# Fitting a Minibinder to the NTR Domain of Procollagen C-Endopeptidase Enhancer 2

The surface this binder covers lies on the NTR domain of human procollagen C-endopeptidase enhancer 2. It combines largely hydrophobic strands, arginine-bearing loops and neighbouring helices. The 69-residue minibinder meets it with helices 1 and 3.

Target sequence: CQQKCRRTGTLEGNYCSSDFVLAGTVITTITRDGSLHATVSIINIYKEGNLAIQQAGKNMSARLTVVCKQCPLLRRGLNYIIMGQVGEDGRGKIMPNSFIMMFKTKNQKLLDALKNKQC

Starting binder sequence: SKETEDFRIVLEQAVDQGPGMSRAELMRLIRRLARERGARFSESDLNDLLAMAENMLQYAAEFAEAASQ

Computed backbone of the complex, before any changes:
């Protein structure tokens, strides 16, 4: 896991090629053997796929594995737009080329527009 | 935490002020913003800030276009 975190492709291309797309807050992280295991509190889901969603009342969360903890960087307490693949166990899998960007409220309209696009 | 808040604010400010900057100019901006805030970032943190800011700036035009519709 020594490669640089360079993202390629368009925003729409990344959206269309990903199994799930969500906005969420990183609540916990645990580093193990170069991977980061995160629990994310979900703000919104734009593409769910087969992602396993944990629900307690109105609160929804998902578990993600960042296969290379340094790339892309997920820091506890920050809000992100996260796009990735769903692993066989229903956890989200985040690869070095997965799209991750800081979420801001103004991004909502763009993400809603992407949700409506045919891939 | 204060470290998390400092990271978020410096990143947001860098993205707000960074359009049109070269990579070197953006790193200088990030270091100045951190200094003004009194934040002590490691070189690893500064490189992460730069990478994340570049990433957000890369898509800024697409976000601006969508927001105007």
């Amino acid at each position: 896991c020594q490669q640089k975190c360079r993202r390629t492709g368009t925003l729409e291309g990344n959206y269309c090629s990903s199994d799930f797309v969500l906005a969420g807050t990183v609540i916990t992280t645990i580093t193990r053997d170069g991977s980061l295991h995160a629990t994310v509190s979900i703000i919104n889901i734009y593409k769910e796929g087969n992602l396993a969603i944990q629900q307690a009342g109105k609160n929804m969360s998902a578990r993600l594995t960042v296969v290379c903890k340094q790339c892309p960087l997920l820091r506890r307490g920050l809000n992100y737009i996260i796009m990735g693949q769903v692993g066989e166990d229903g956890r989200g899998k985040i690869m070095p080329n997965s799209f991750i960007m800081m979420f801001k409220t103004k991004n909502q309209k763009l993400l809603d527009a992407l949700k409506n696009k045919q891939c | 935490s204060k470290e998390t808040e400092d990271f978020r604010i410096v990143l947001e400010q860098a993205v707000d002020q960074g359009p049109g900057m070269s990579r070197a100019e953006l790193m200088r901006l990030i270091r100045r913003l951190a200094r003004e805030r009194g934040a002590r970032f490691s070189e690893s943190d500064l490189n992460d800030l730069l990478a994340m800011a570049e990433n957000m700036l890369q898509y800024a035009a697409e976000f601006a276009e969508a927001a105007s519709q």

All structures and binding outcomes here are predictions from modelling, not measurements. Each mutant is built from, and compared with, the best design so far, called the reference.

## 1. Y59I

Is Y59I predicted to be a gain-of-affinity mutation?

Result: No, predicted affinity falls slightly. On helix 3, Y59 touches target R7, T10, L11 and F99 and hydrogen-bonds to the G9 backbone. Isoleucine keeps R7 and F99 and adds M101, but its shorter reach and missing hydroxyl may explain the loss.

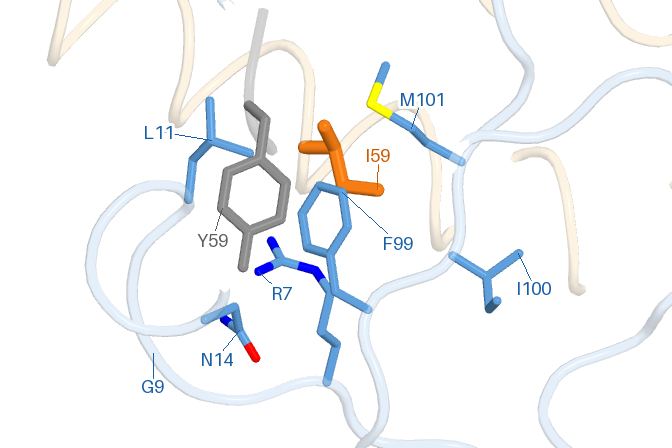
Y59I near target R7, G9, F99 and M101, with the old side chain gray, the new one orange and target residues blue. The close-ups each come from a single predicted structure, whose polar contacts are dashed; only those that persist from model to model count as bonds in the text.

## 2. T4F

How does T4F affect the binder's recognition of the target?

Result: Predicted recognition looks essentially the same. On helix 1, T4 rests against target L78, whereas phenylalanine meets R76 and G77. The larger side chain seems only to trade contacts.

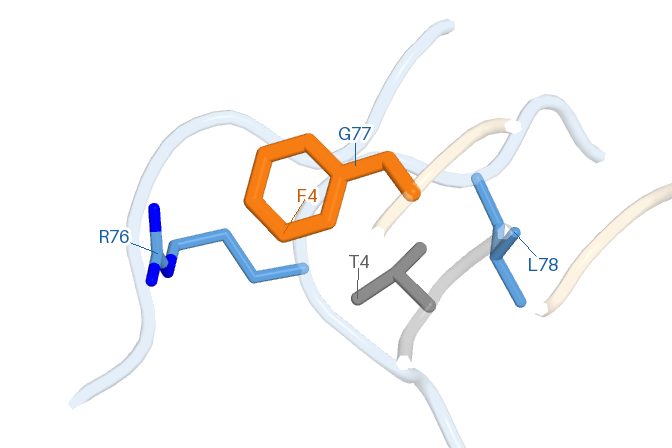
T4F beside target R76, G77 and L78.

## 3. M52Q and M56Q

Do M52Q and M56Q together help or hurt?

Result: They help predicted binding, and this mutant becomes the reference. On helix 3, Q52 turns methionine's contact with target Y80 into a hydrogen bond. Q56 still lies against target M101 and M102 and adds a hydrogen bond to the M102 backbone. Glutamine plausibly offers similar reach while satisfying polar groups, though this pair alone cannot show which mutation matters.

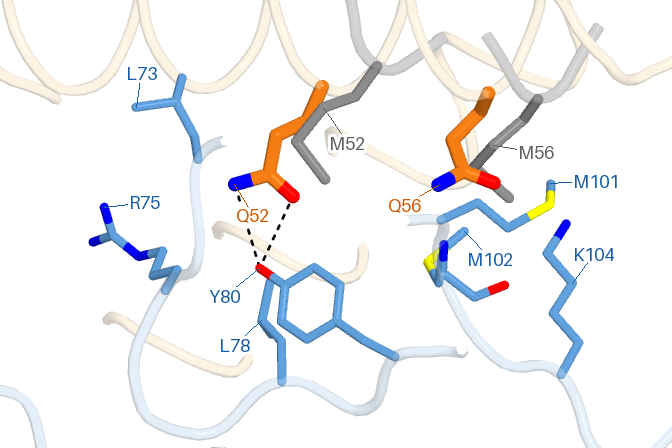
M52Q and M56Q with target Y80, M101 and M102.

## 4. F63M

Claim: the F63M mutant and the reference are predicted to bind about equally. True or false?

Result: True. On helix 3, F63 nestles among target L11, I81, F99, M101, N107 and L110. Methionine keeps all but I81 and F99, so a flexible hydrophobic side chain appears sufficient. The reference retains F63.

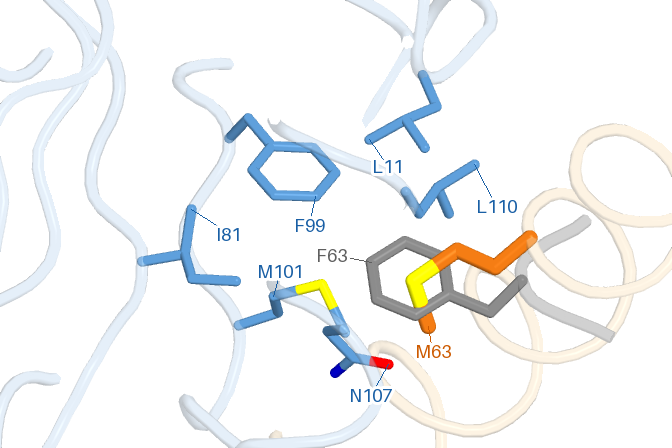
F63M among target L11, F99, M101 and L110.

## 5. F7K

Is the effect of F7K on predicted affinity positive, negative or null?

Result: Strongly negative. F7, on helix 1, lies against target R75 and L78. With lysine, the binder cannot be placed reliably. Losing the ring and bringing positive charge near an arginine are plausible causes.

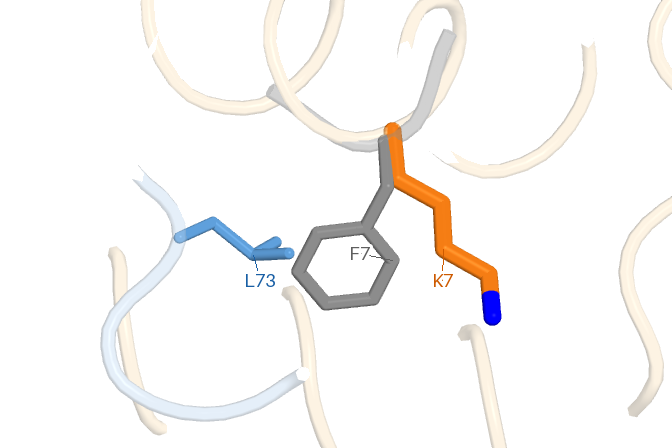
F7K near target L73, with the old binder laid onto the new pose.

## 6. N55Y

Does N55Y bring a gain in affinity?

Result: Yes, predicted affinity improves, and Y55 joins the reference. On helix 3, N55 hydrogen-bonds to target R7 and the I100 backbone. Tyrosine gives up R7 but keeps the I100 bond, adds another to the S98 backbone, and fits against C5, P72 and I100. Combining a broad ring with hydrogen bonding probably suits this site.

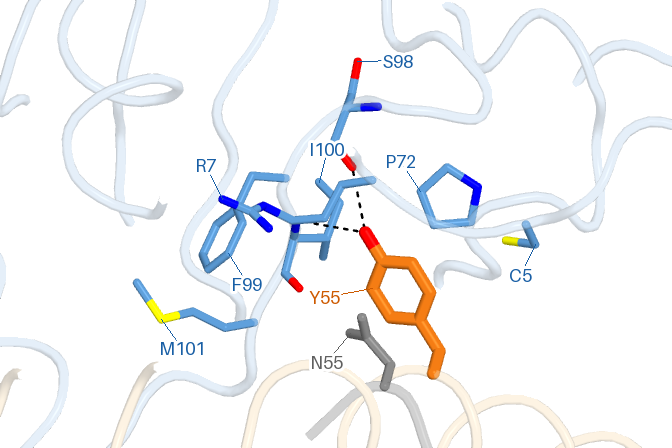
N55Y among target C5, P72, S98 and I100.

## 7. T4L and D45E

What do T4L and D45E together do to recognition?

Result: Predicted recognition suffers. L4 touches target G77, as threonine does in the reference. On helix 3, D45 forms a salt bridge with target R75, which the longer glutamate only grazes. That loss is a likely cause, although neither mutation is tested alone and binder F63 also loses contacts.

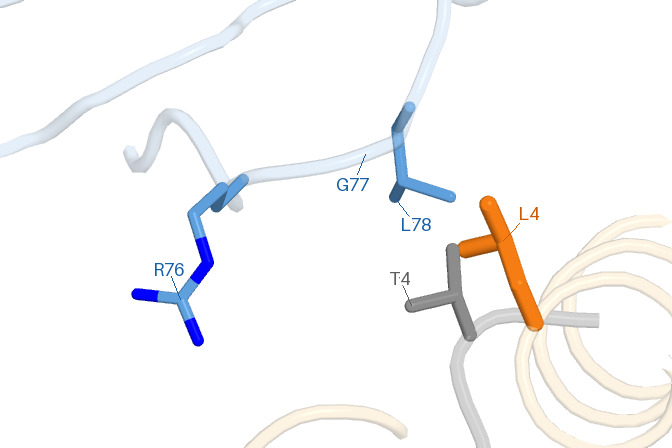
T4L beside target R76, G77 and L78.

## 8. Q56W

Does Q56W help or hurt?

Result: It hurts predicted binding badly. Tryptophan keeps contact with target M101 and M102 and reaches Y80 and I100, but loses glutamine's bond to the M102 backbone. The salt bridge from binder D16 to target K104 also disappears, suggesting that the bulk disturbs helix 1.

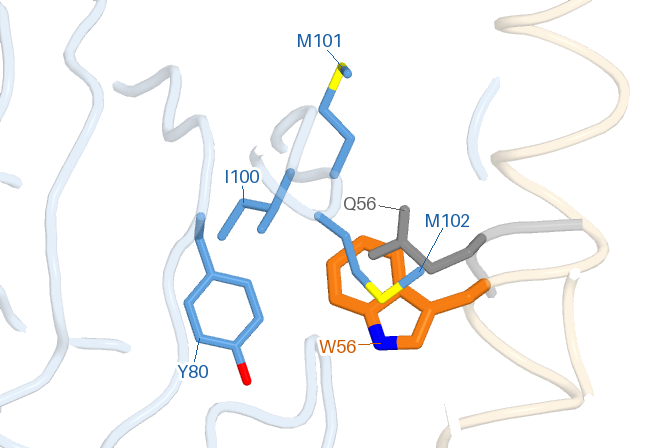
Q56W against target Y80, I100, M101 and M102.

## 9. A51R

True or false: the A51R mutant and the reference are predicted to bind about equally?

Result: False. The mutant is predicted to bind slightly better and becomes the reference. A51, on helix 3, makes no lasting target contact, while arginine reaches far enough to hydrogen-bond to target Q70, which may explain the small gain.

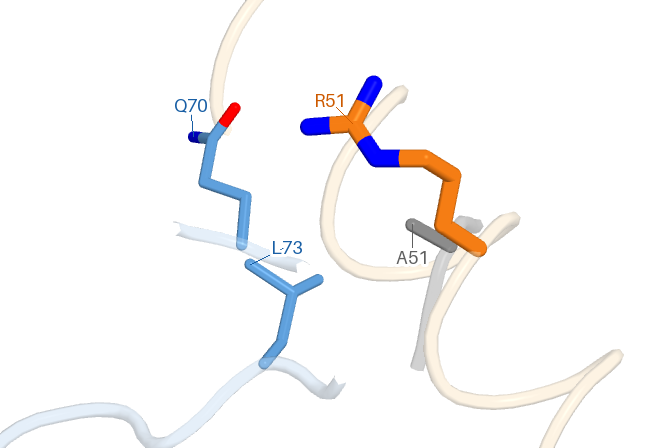
A51R near target Q70 and L73.

## 10. Y55R

Is Y55R positive, negative or null for affinity?

Result: Negative, by a large predicted margin. Arginine retains target P72 and bonds to the P96 and S98 backbones, but loses tyrosine's contacts with C5 and I100, including the I100 backbone bond. A slender, charged chain seems a poor substitute for the ring.

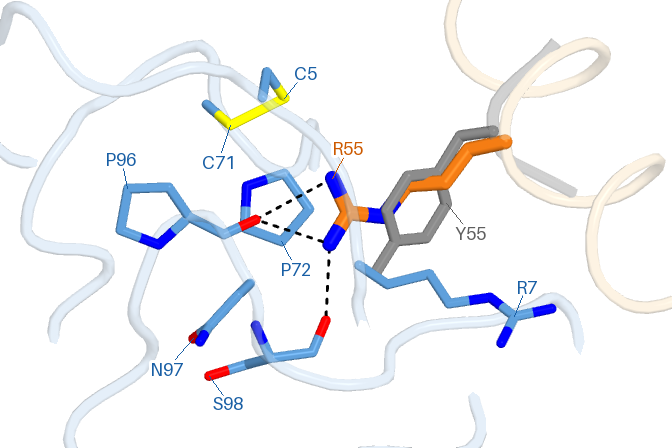
Y55R near target C5, P72, P96 and S98.

## 11. Q56D and Q58Y

Do Q56D and Q58Y together raise affinity?

Result: No, predicted affinity drops sharply. D56 keeps the bond to the target M102 backbone but no longer nestles against that residue. Also on helix 3, Y58 touches target R7 and bonds to the G9 backbone instead of R7's. The binder shifts, losing its salt bridge to target K104. A short, charged aspartate may suit the hydrophobic strand poorly, but either mutation could be responsible.

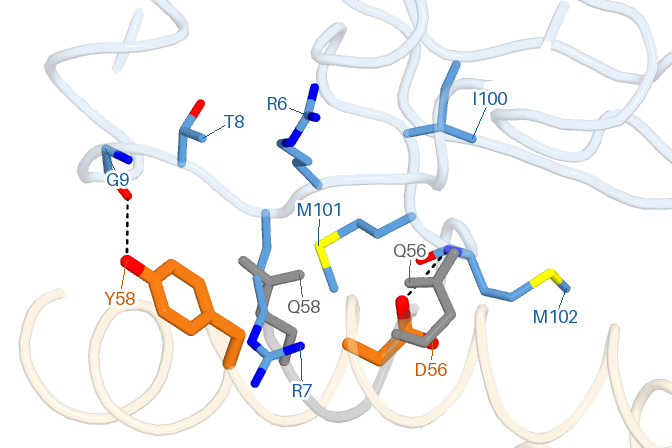
Q56D and Q58Y with target R7, G9, M101 and M102.

## 12. L11F

How well does the binder recognise its target after L11F?

Result: Essentially as well as before, in the prediction. Binder L11, on helix 1, touches target M102, and phenylalanine also reaches L78. Binder Y55 loses its hydrogen bonds to the target backbone, perhaps cancelling any benefit.

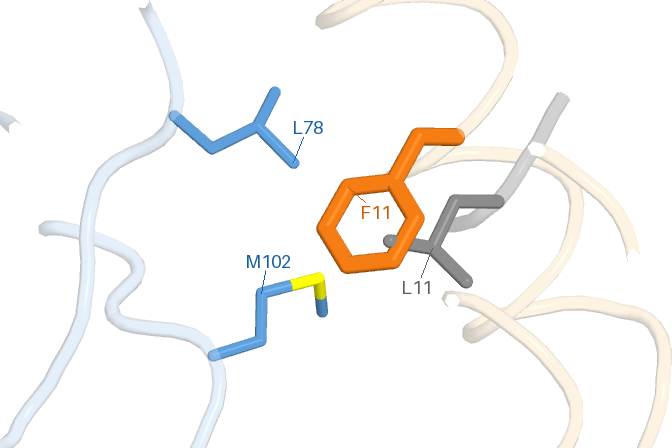
Binder L11F beside target L78 and M102.

## 13. T4V

Does T4V help or hurt predicted binding?

Result: Neither. Valine resembles threonine in shape and likewise touches target G77, so the hydroxyl appears dispensable.

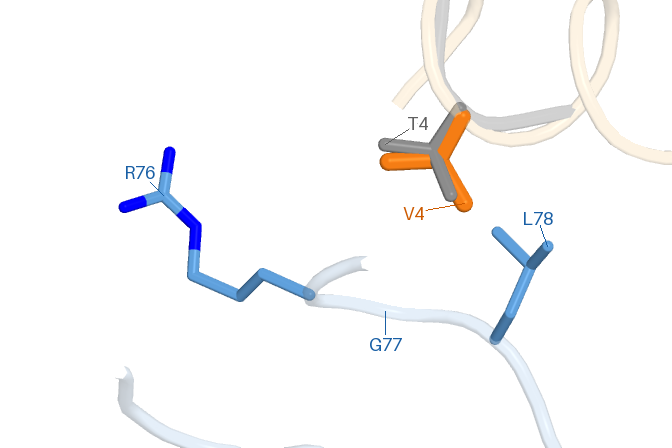
T4V near target R76, G77 and L78.

## 14. Q58E

Claim: Q58E leaves predicted binding about equal to the reference's. True or false?

Result: True. Glutamate exchanges Q58's hydrogen bond to the target R7 backbone for contact with R6. It forms no salt bridge with either arginine, which may be why the charge adds nothing.

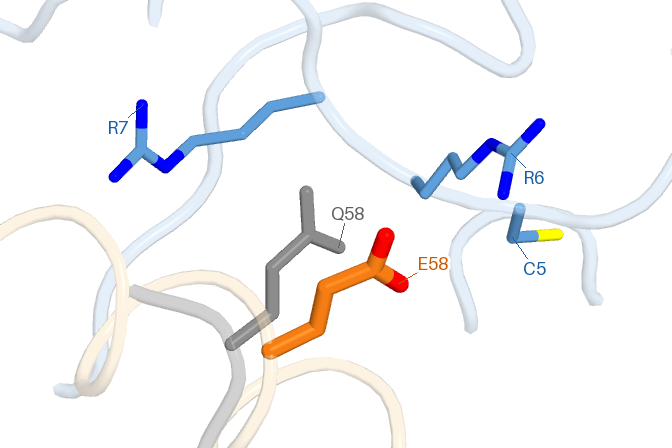
Q58E beside target C5, R6 and R7.

## 15. F7D

Does F7D have a positive, negative or null effect on predicted affinity?

Result: A severely negative one. Aspartate removes the ring that meets target R75 and L78, and no trustworthy bound arrangement emerges. Since both charges fail here, losing the hydrophobic ring is the likelier explanation.

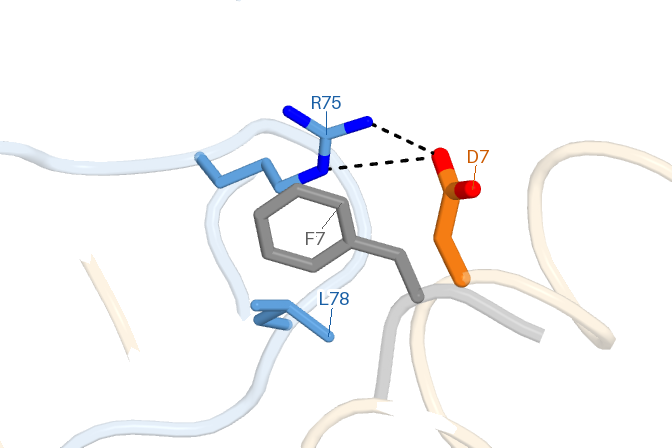
F7D with target R75 and L78.

## 16. Q52M

Is Q52M a gain-of-affinity mutation?

Result: No, predicted affinity is about unchanged, and Q52 stays. Methionine keeps contact with target L73 and Y80 without the Y80 hydrogen bond. This suggests that M56Q supplies the gain in mutant 3, although the surrounding binder now differs.

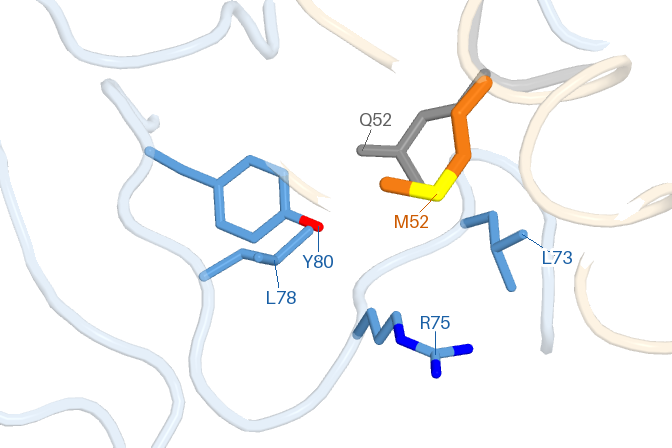
Q52M near target L73 and Y80.

## What the target wants

The best design is mutant 9, carrying A51R, M52Q, N55Y and M56Q. It is predicted to bind far better than the starting design, with moderate confidence in the modelled interface.

Final binder sequence: SKETEDFRIVLEQAVDQGPGMSRAELMRLIRRLARERGARFSESDLNDLLRQAEYQLQYAAEFAEAASQ

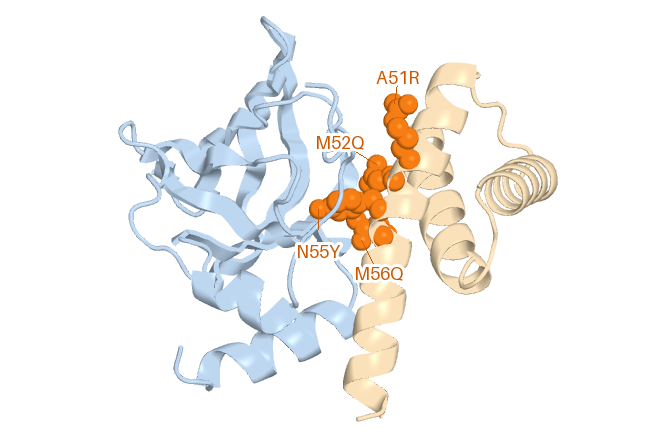
The final complex, with the target pale blue, the binder pale orange and side chains that differ from the start as orange spheres.

The predictions favor aromatic rings at binder position 7, against target R75 and L78, and at position 55, where tyrosine meets target C5, P72 and I100 and bonds to the backbone. At 56, they favor glutamine bonded to the target M102 backbone. Arginine at 51 adds a little, and D45 is probably worth keeping for its salt bridge to target R75.

Binder positions 4, 11, 52, 58 and 63 tolerate the single mutations tried, while 59 slightly prefers tyrosine to isoleucine. The predictions argue against charge at 7, arginine at 55, tryptophan at 56, and the pairs Q56D with Q58Y and T4L with D45E.